# An antibody Fv against an IPT/TIG domain-containing protein from Gemmatimonadota

Target sequence: MRRLGVLLLIGVLGACSDEGPVAGAGTLTATLTSPAGAEGAAVLTLFGDGLGAITAVGETEVHARTGDSSTRVVLVHPTGGSLSFAVAVADTTSPPTWVLEDVAGPDDVLRGDLSGYGVEFAR

Starting Fv, numbered sequentially along each chain: VH: EVQLVESGPSLVKPSQTLSLTCSVTGDSPNKRPWNWIRKFPGNKLEFMGYILFSGDAVYKPSLKSRISITRDTSKNQYFLQLNSVTAEDTATYYCARADFFFEFFMPYLGYWGQGTSVTVSS VL: DIQMTQTTSSLSASLGDGITISCRASQDIDNDVNWYQQKPDGTVKLLIYYSYNLQSGVPSRFSGSGSGTDYSLTISNLEQEDIATYFCQQDLDYVSTFGGGTKLEIK

A model of the two together, with the target as the first chain:
Amino acid sequence: MRRLGVLLLIGVLGACSDEGPVAGAGTLTATLTSPAGAEGAAVLTLFGDGLGAITAVGETEVHARTGDSSTRVVLVHPTGGSLSFAVAVADTTSPPTWVLEDVAGPDDVLRGDLSGYGVEFAR
Amino acid sequence: EVQLVESGPSLVKPSQTLSLTCSVTGDSPNKRPWNWIRKFPGNKLEFMGYILFSGDAVYKPSLKSRISITRDTSKNQYFLQLNSVTAEDTATYYCARADFFFEFFMPYLGYWGQGTSVTVSS
Amino acid sequence: DIQMTQTTSSLSASLGDGITISCRASQDIDNDVNWYQQKPDGTVKLLIYYSYNLQSGVPSRFSGSGSGTDYSLTISNLEQEDIATYFCQQDLDYVSTFGGGTKLEIK
């Protein structure tokens, strides 16, 4: 029996799920994954259609400049820590692609090797 | 002083691969994007792509299927390969180092090589 | 792509004059414009970054200005060494683009 108990089989139904990701517009939280755990700053470029507002998360300061086909995002942590930001997207199941341009540690020294670095997106 | 010198063949036949080298002296190469720019006859400049210290490369979309930018950090050299060339690829090729205005992380090409002229012709 | 337009392809001026070279972007680029000088021998150097910042070693008779879509390079007190072609560039988008250049001649 369907949850609503209606009759019938006529096929114009708007079913909703209480669980799982929802396709469509929304906000994703992006977090830098770092082998060192804490960083002072990062620069990345986001690619993708329909990118919207980029906003601060936690203690991370965020600056973004949007071009025709990309958005450059600068993240700064005032004392060193986890670097995160929020981004509005057209489809939360399709996160933007990205390039990590640079990372500086809490001492403001650029990391020489970015092996093991990445960006994870979550709702 | 930073110096960049492009080298490679001055003549390449259609359908072949153009291979160029940028040799860098007088700088620590480790933390700067290295760009390839070309100037066509008629003075049109075109950004081609850049490589990061990480080894990641970013390419102009119209070239992406034919271009490869790589590096050898032990020799302080950066390489451009452009596959399947045609006469439309005839240009002067430059390598350039991007620097940043840190307040806004605005890139600019602070140092350029002298350029190397490449003709694609049968 | 963001298009950069230099409608004047060539300028003539006399030693000691001032000139202004204009550049227009196809959209607001918020001062993300750089200016380059290409000498007749083909060498290129940066003059101005982020609309108005003078690169180290560039004479103070060069200056930049503008906002939004409209930007300018001004050269005062022209000298013989200023014979060159001048290019604007936007770097707001990762696909950077250049103006068509303005060739300066001294008459």

All structures and effects on binding come from computational prediction, not measurement.

## Heavy F105M, light D30S and light Y94F

This mutant scores far below the starting design, our initial baseline, in predicted binding. Originally, heavy Phe105 rests against target Val43 and Val74, light Asp30 forms a salt bridge with target Arg65, and light Tyr94 lies against target Phe47. The mutant cannot be placed reliably, so we cannot tell which substitution matters.

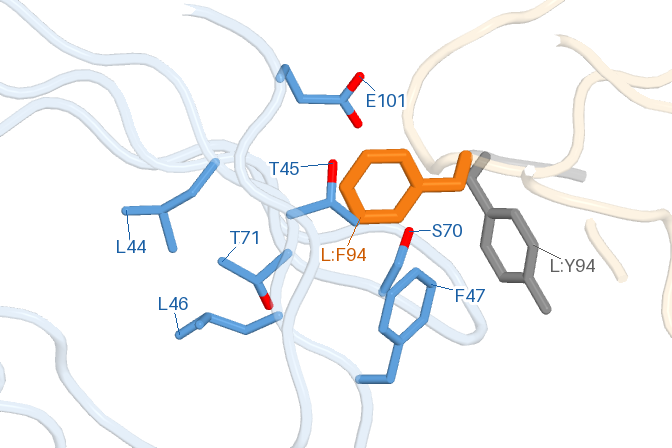
Light Y94F is overlaid on the baseline pose near target Phe47 and Ser70, with old side chains gray, new ones orange and target residues blue. Throughout, dashed lines are the polar contacts of just the one model drawn; some don't hold up in repeat predictions, and the text doesn't count them.

## Heavy F53R

F53R is predicted to strengthen binding and becomes the baseline. In CDR-H2, the phenylalanine only grazes target Gly112. Arginine forms a salt bridge with target Asp102, lies along Leu110 and hydrogen-bonds to the Arg111 backbone. A long, positive side chain apparently suits this acidic spot and its neighbouring loop.

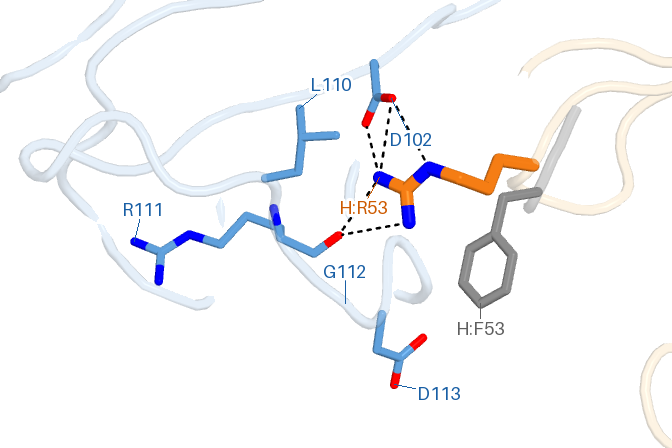
Heavy F53R is shown with target Asp102, Leu110, Arg111 and Gly112.

## Heavy Y50L, R53A and S54N with light D30R

Predicted affinity is far lower, and no reliable pose emerges. Leucine cannot reproduce the hydrogen bond from heavy Tyr50 to target Glu101, alanine removes the charge of heavy Arg53, and light Arg30 would put a positive charge beside target Arg65. Any of these could hurt, obscuring the effect of heavy Asn54.

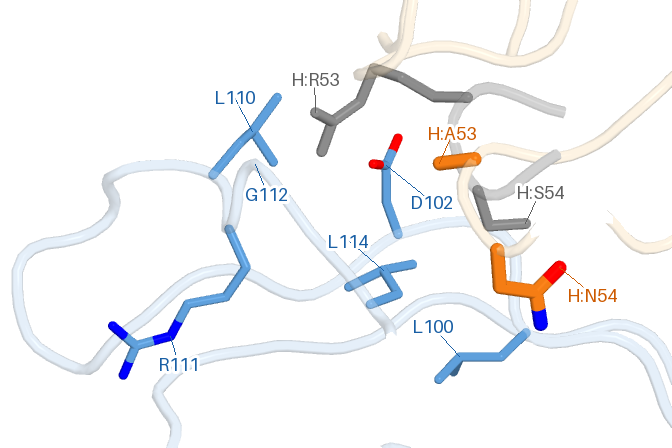
Heavy R53A and S54N are shown near target Asp102, Arg111 and Leu114.

## Heavy Y50H with light D93P and V95S

The mutant comes out far behind in the prediction, again without a dependable pose. In the baseline, light Asp93 in CDR-L3 hydrogen-bonds extensively to the target's Asp68–Ser70 turn, while light Val95 is peripheral. Proline has neither the carboxylate nor a backbone NH, making it a plausible culprit, although heavy Tyr50 changes too.

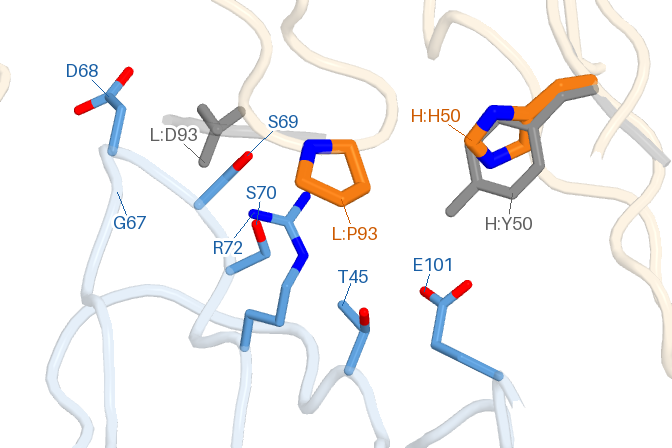
Light D93P and heavy Y50H are overlaid on the baseline pose near target Asp68, Ser69, Ser70 and Glu101.

## Heavy Y50F and S54K with light D30E and D32A

These substitutions are predicted to weaken binding sharply. Heavy Phe50 lacks the hydroxyl that bonded to target Glu101 and meets Phe47 instead. Light Glu30 keeps a salt bridge to target Arg65, but light Ala32 cannot. The pose shifts: heavy Lys54 reaches target Trp98, while heavy Arg53 loses target Asp102 and Arg111. The new contacts apparently do not compensate.

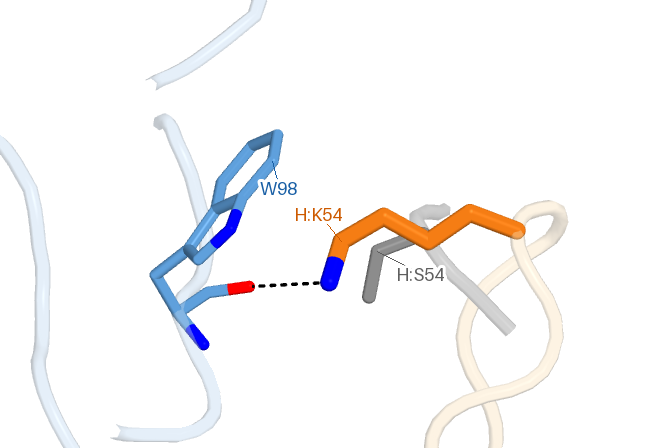
Heavy S54K is shown beside target Trp98, with the old binder overlaid on the new pose.

## Heavy K31S and F102W

Predicted affinity is higher, and both substitutions are carried forward. Heavy position 31 has no consistent contact before or after. In CDR-H3, however, Trp102 reaches target Val43, where phenylalanine made no lasting contact. Heavy Phe105 trades target Val43 for His63 and a backbone hydrogen bond to Arg72, which heavy Phe100 now also touches. The larger ring probably improves the loop's fit, though it is not tested alone.

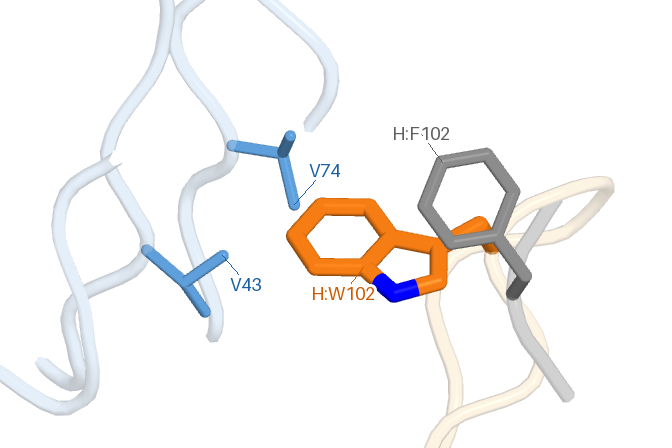
Heavy F102W is shown with target Val43 and Val74.

## Heavy P107E with light D30K and L92T

This combination scores far below the baseline in predicted binding. Heavy Glu107 gains a salt bridge to target Arg72 but sits close to the like-charged Glu101. Light Lys30 gives up the pairing with target Arg65, and light Thr92 retains little of leucine's packing along target Arg65–Gly67. The added salt bridge seems a poor exchange.

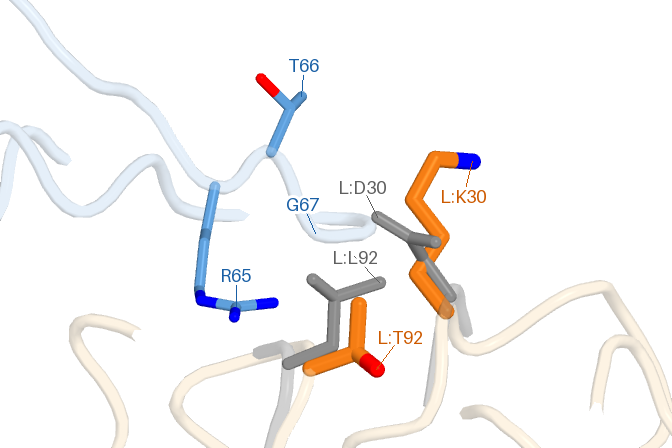
Light L92T and D30K are shown beside target Arg65, Thr66 and Gly67.

## Heavy F105M and M106A with light L92F and Y94F

Modelled binding is much weaker. Both light-chain phenylalanines preserve their predecessors' contacts, and heavy position 106 remains marginal. Heavy Met105 keeps target Val74 and adds a backbone bond to Arg65, but loses His63. Elsewhere, light Asp30 lets go of target Arg65 and heavy Val58 leaves target Phe47, so the damage may be indirect.

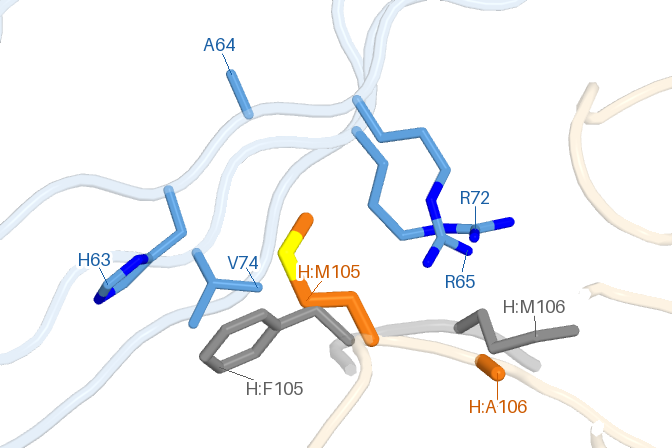
Heavy F105M and M106A are shown with target His63, Arg65, Arg72 and Val74.

## Light D91G

Predicted affinity is essentially unchanged, and the baseline stays. This CDR-L3 position hydrogen-bonds to target Arg72 through its backbone, which glycine does too. Some CDR-H3 contacts rearrange, but the aspartate side chain appears dispensable here.

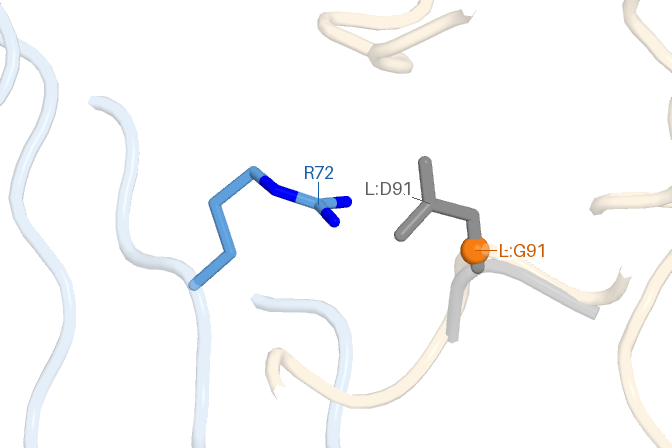
Light D91G is shown beside target Arg72.

## Heavy L52F, R53H and S54N

The prediction puts this mutant far behind. Heavy Phe52 keeps target Glu101 but loses Val99, and heavy Asn54 loses serine's contact with target Leu114. Heavy His53, shorter than arginine and mostly neutral, touches Leu114 but forfeits the bonds to target Asp102 and Arg111. Although heavy Arg32 picks up Asp102, heavy Tyr50 loses its bond to Glu101, suggesting a broadly disturbed CDR-H2.

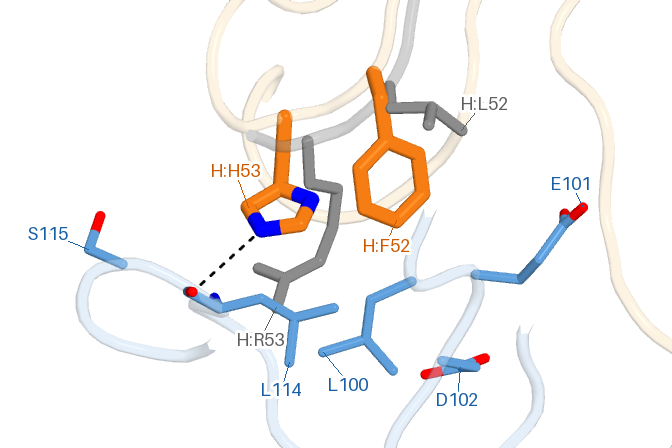
Heavy R53H and L52F are shown near target Glu101, Asp102 and Leu114, with the old binder overlaid on the new pose.

## Heavy P33I, D56Q, F104E and P107F

Together these are predicted to strengthen binding, giving a new baseline. Where heavy Pro107 touched only target Arg72, phenylalanine spans Val43, Arg72 and Glu101. Heavy Gln56 gains contact with target Val99, heavy Ile33 brushes Glu101, and heavy Glu104 stays at the fringe of Arg65. Fuller coverage of the target's strands is a likely explanation, though no substitution can be credited individually.

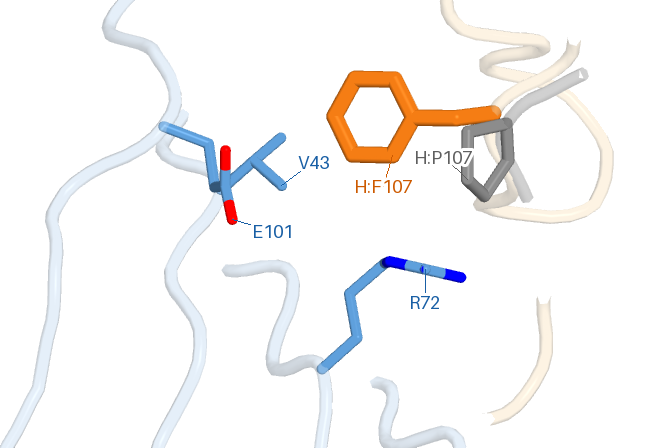
Heavy P107F is shown with target Val43, Arg72 and Glu101.

## Light D30Y and L92A

The pair scores far below the baseline for predicted affinity. Light Tyr30 leans against target Arg65 without aspartate's salt bridge or backbone bond, and light Ala92 is too short to cover Arg65–Gly67. Heavy Phe100 also loses target Arg72 and Val74. Losing both charge pairing and packing at this edge probably loosens the wider interface.

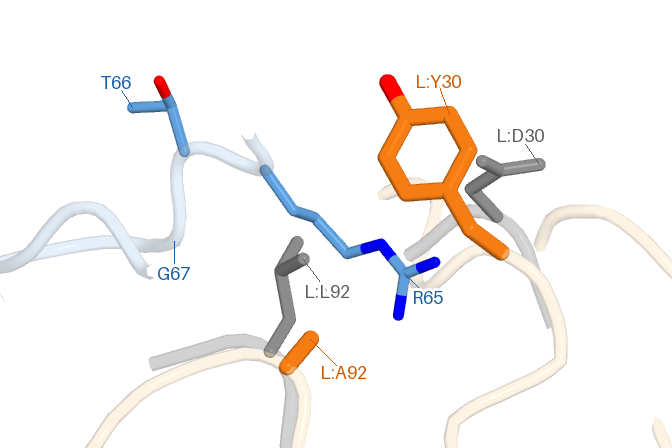
Light L92A and D30Y are shown beside target Arg65, Thr66 and Gly67.

## Heavy Y50K, Q56V and W102L

Predicted binding weakens. Heavy Lys50 replaces tyrosine's hydrogen bond and packing at target Glu101 with a salt bridge. Meanwhile, heavy Val56 hardly reaches target Val99, and heavy Leu102 loses tryptophan's hold on target Ala41 and Val43. Complementary charge apparently cannot make up for the lost surface contact.

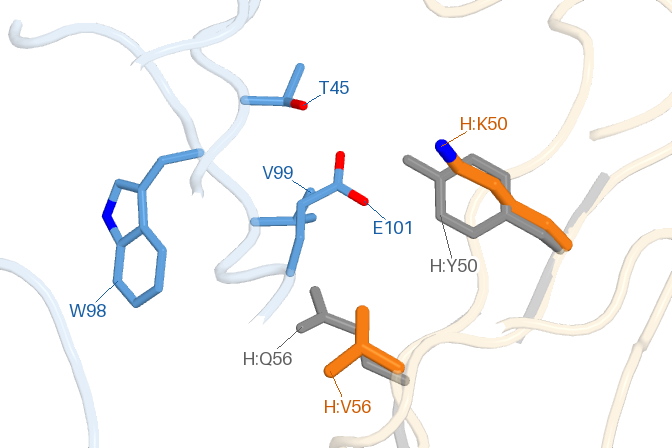
Heavy Y50K and Q56V are shown with target Trp98, Val99 and Glu101.

## Heavy V58L with light I29W and Y94V

This mutant falls far behind in the prediction. Heavy Leu58 keeps valine's contacts with target Phe47 and Val99, and light Trp29 gains target Thr66. Light Val94 still meets Phe47 but loses target Ser69 and Ser70, including the backbone bond. Heavy Phe100 and Phe105 also lose contacts with target Arg72, so either the smaller or the added bulk may unsettle the fit.

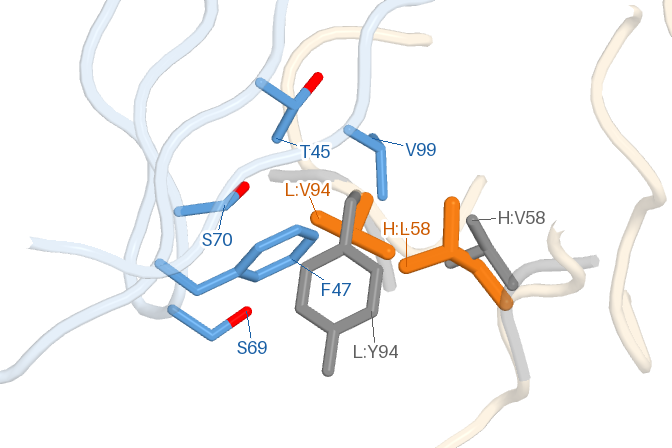
Light Y94V and heavy V58L are shown with target Phe47, Ser69, Ser70 and Val99.

## Heavy F100Y with light D91M and Y94F

Predicted affinity is lower. Heavy Tyr100 keeps target Val43 but loses Arg72 and Val74. Light Met91 retains the backbone bond to Arg72 without the salt bridge aspartate makes in this baseline, while light Phe94 preserves tyrosine's contacts. Heavy Tyr50 also disengages from target Glu101. The extra hydroxyl at heavy 100 may fit poorly, but its effect is not isolated.

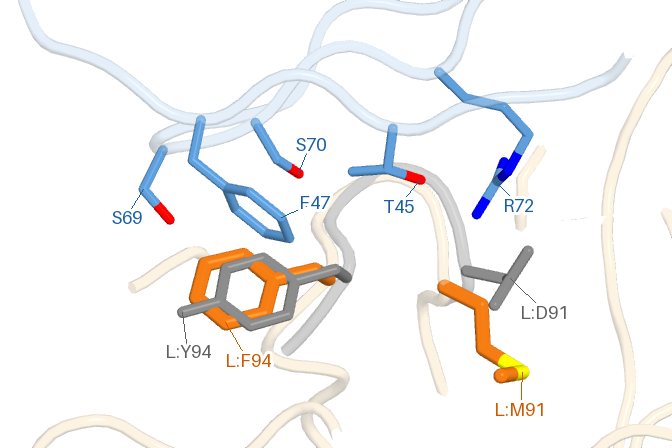
Light Y94F and D91M are shown with target Phe47, Ser70 and Arg72.

## Heavy L52A and S54N with light D91T

The mutant comes out ahead in the prediction and is kept. Heavy Ala52 gives up most of leucine's contact with target Val99 and Glu101, while heavy Asn54 settles against target Leu114. Heavy Arg53 and Gln56 gain hydrogen bonds to the backbones of target Gly112 and Trp98, respectively. Light Thr91 loses the salt bridge to target Arg72 but keeps the backbone bond. The smaller residue 52 may let CDR-H2 sit closer; Asn54 also appeared in two losing mutants, so context matters.

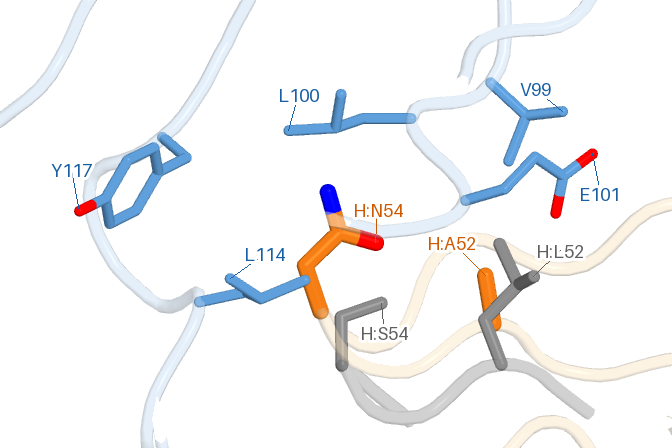
Heavy L52A and S54N are shown with target Val99, Glu101 and Leu114.

## The final design

This last baseline is the best overall, with a confidently modelled interface and predicted binding far stronger than at the start. It carries heavy K31S, P33I, L52A, F53R, S54N, D56Q, F102W, F104E and P107F, plus light D91T.

Final sequence: VH: EVQLVESGPSLVKPSQTLSLTCSVTGDSPNSRIWNWIRKFPGNKLEFMGYIARNGQAVYKPSLKSRISITRDTSKNQYFLQLNSVTAEDTATYYCARADFFWEEFMFYLGYWGQGTSVTVSS VL: DIQMTQTTSSLSASLGDGITISCRASQDIDNDVNWYQQKPDGTVKLLIYYSYNLQSGVPSRFSGSGSGTDYSLTISNLEQEDIATYFCQQTLDYVSTFGGGTKLEIK

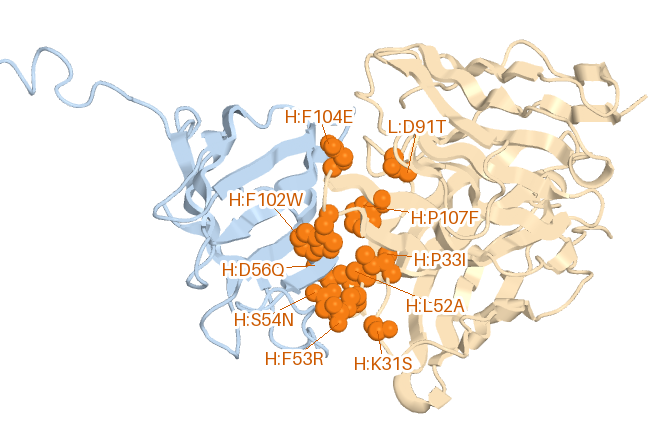
The final complex is shown with the target pale blue, the binder pale orange and side chains differing from the start as orange spheres.

## What this target wants from a binder

The predictions favor arginine at heavy 53, facing target Asp102 and the Arg111–Gly112 backbone; this is the only gain traced to a single substitution. Nearby, they favor heavy Tyr50 against target Glu101 and heavy Gln56 along target Trp98–Leu100. In CDR-H3, they favor aromatics at heavy 100, 102, 105 and 107, covering target Val43, Val74 and Arg72.

On the light chain, they favor Asp30 and Asp32 opposite target Arg65, Leu92 along Arg65–Gly67, Asp93 bonding to the Asp68–Ser70 turn, and Tyr94 against Phe47. Light 91 binds through its backbone and tolerates glycine or threonine.

They disfavor replacing heavy Tyr50 or Arg53, or light Asp30, Leu92, Asp93 or Tyr94, even conservatively, although those losses all come from combined substitutions. A new salt bridge is not expected to help if established packing and hydrogen bonds are lost along the way.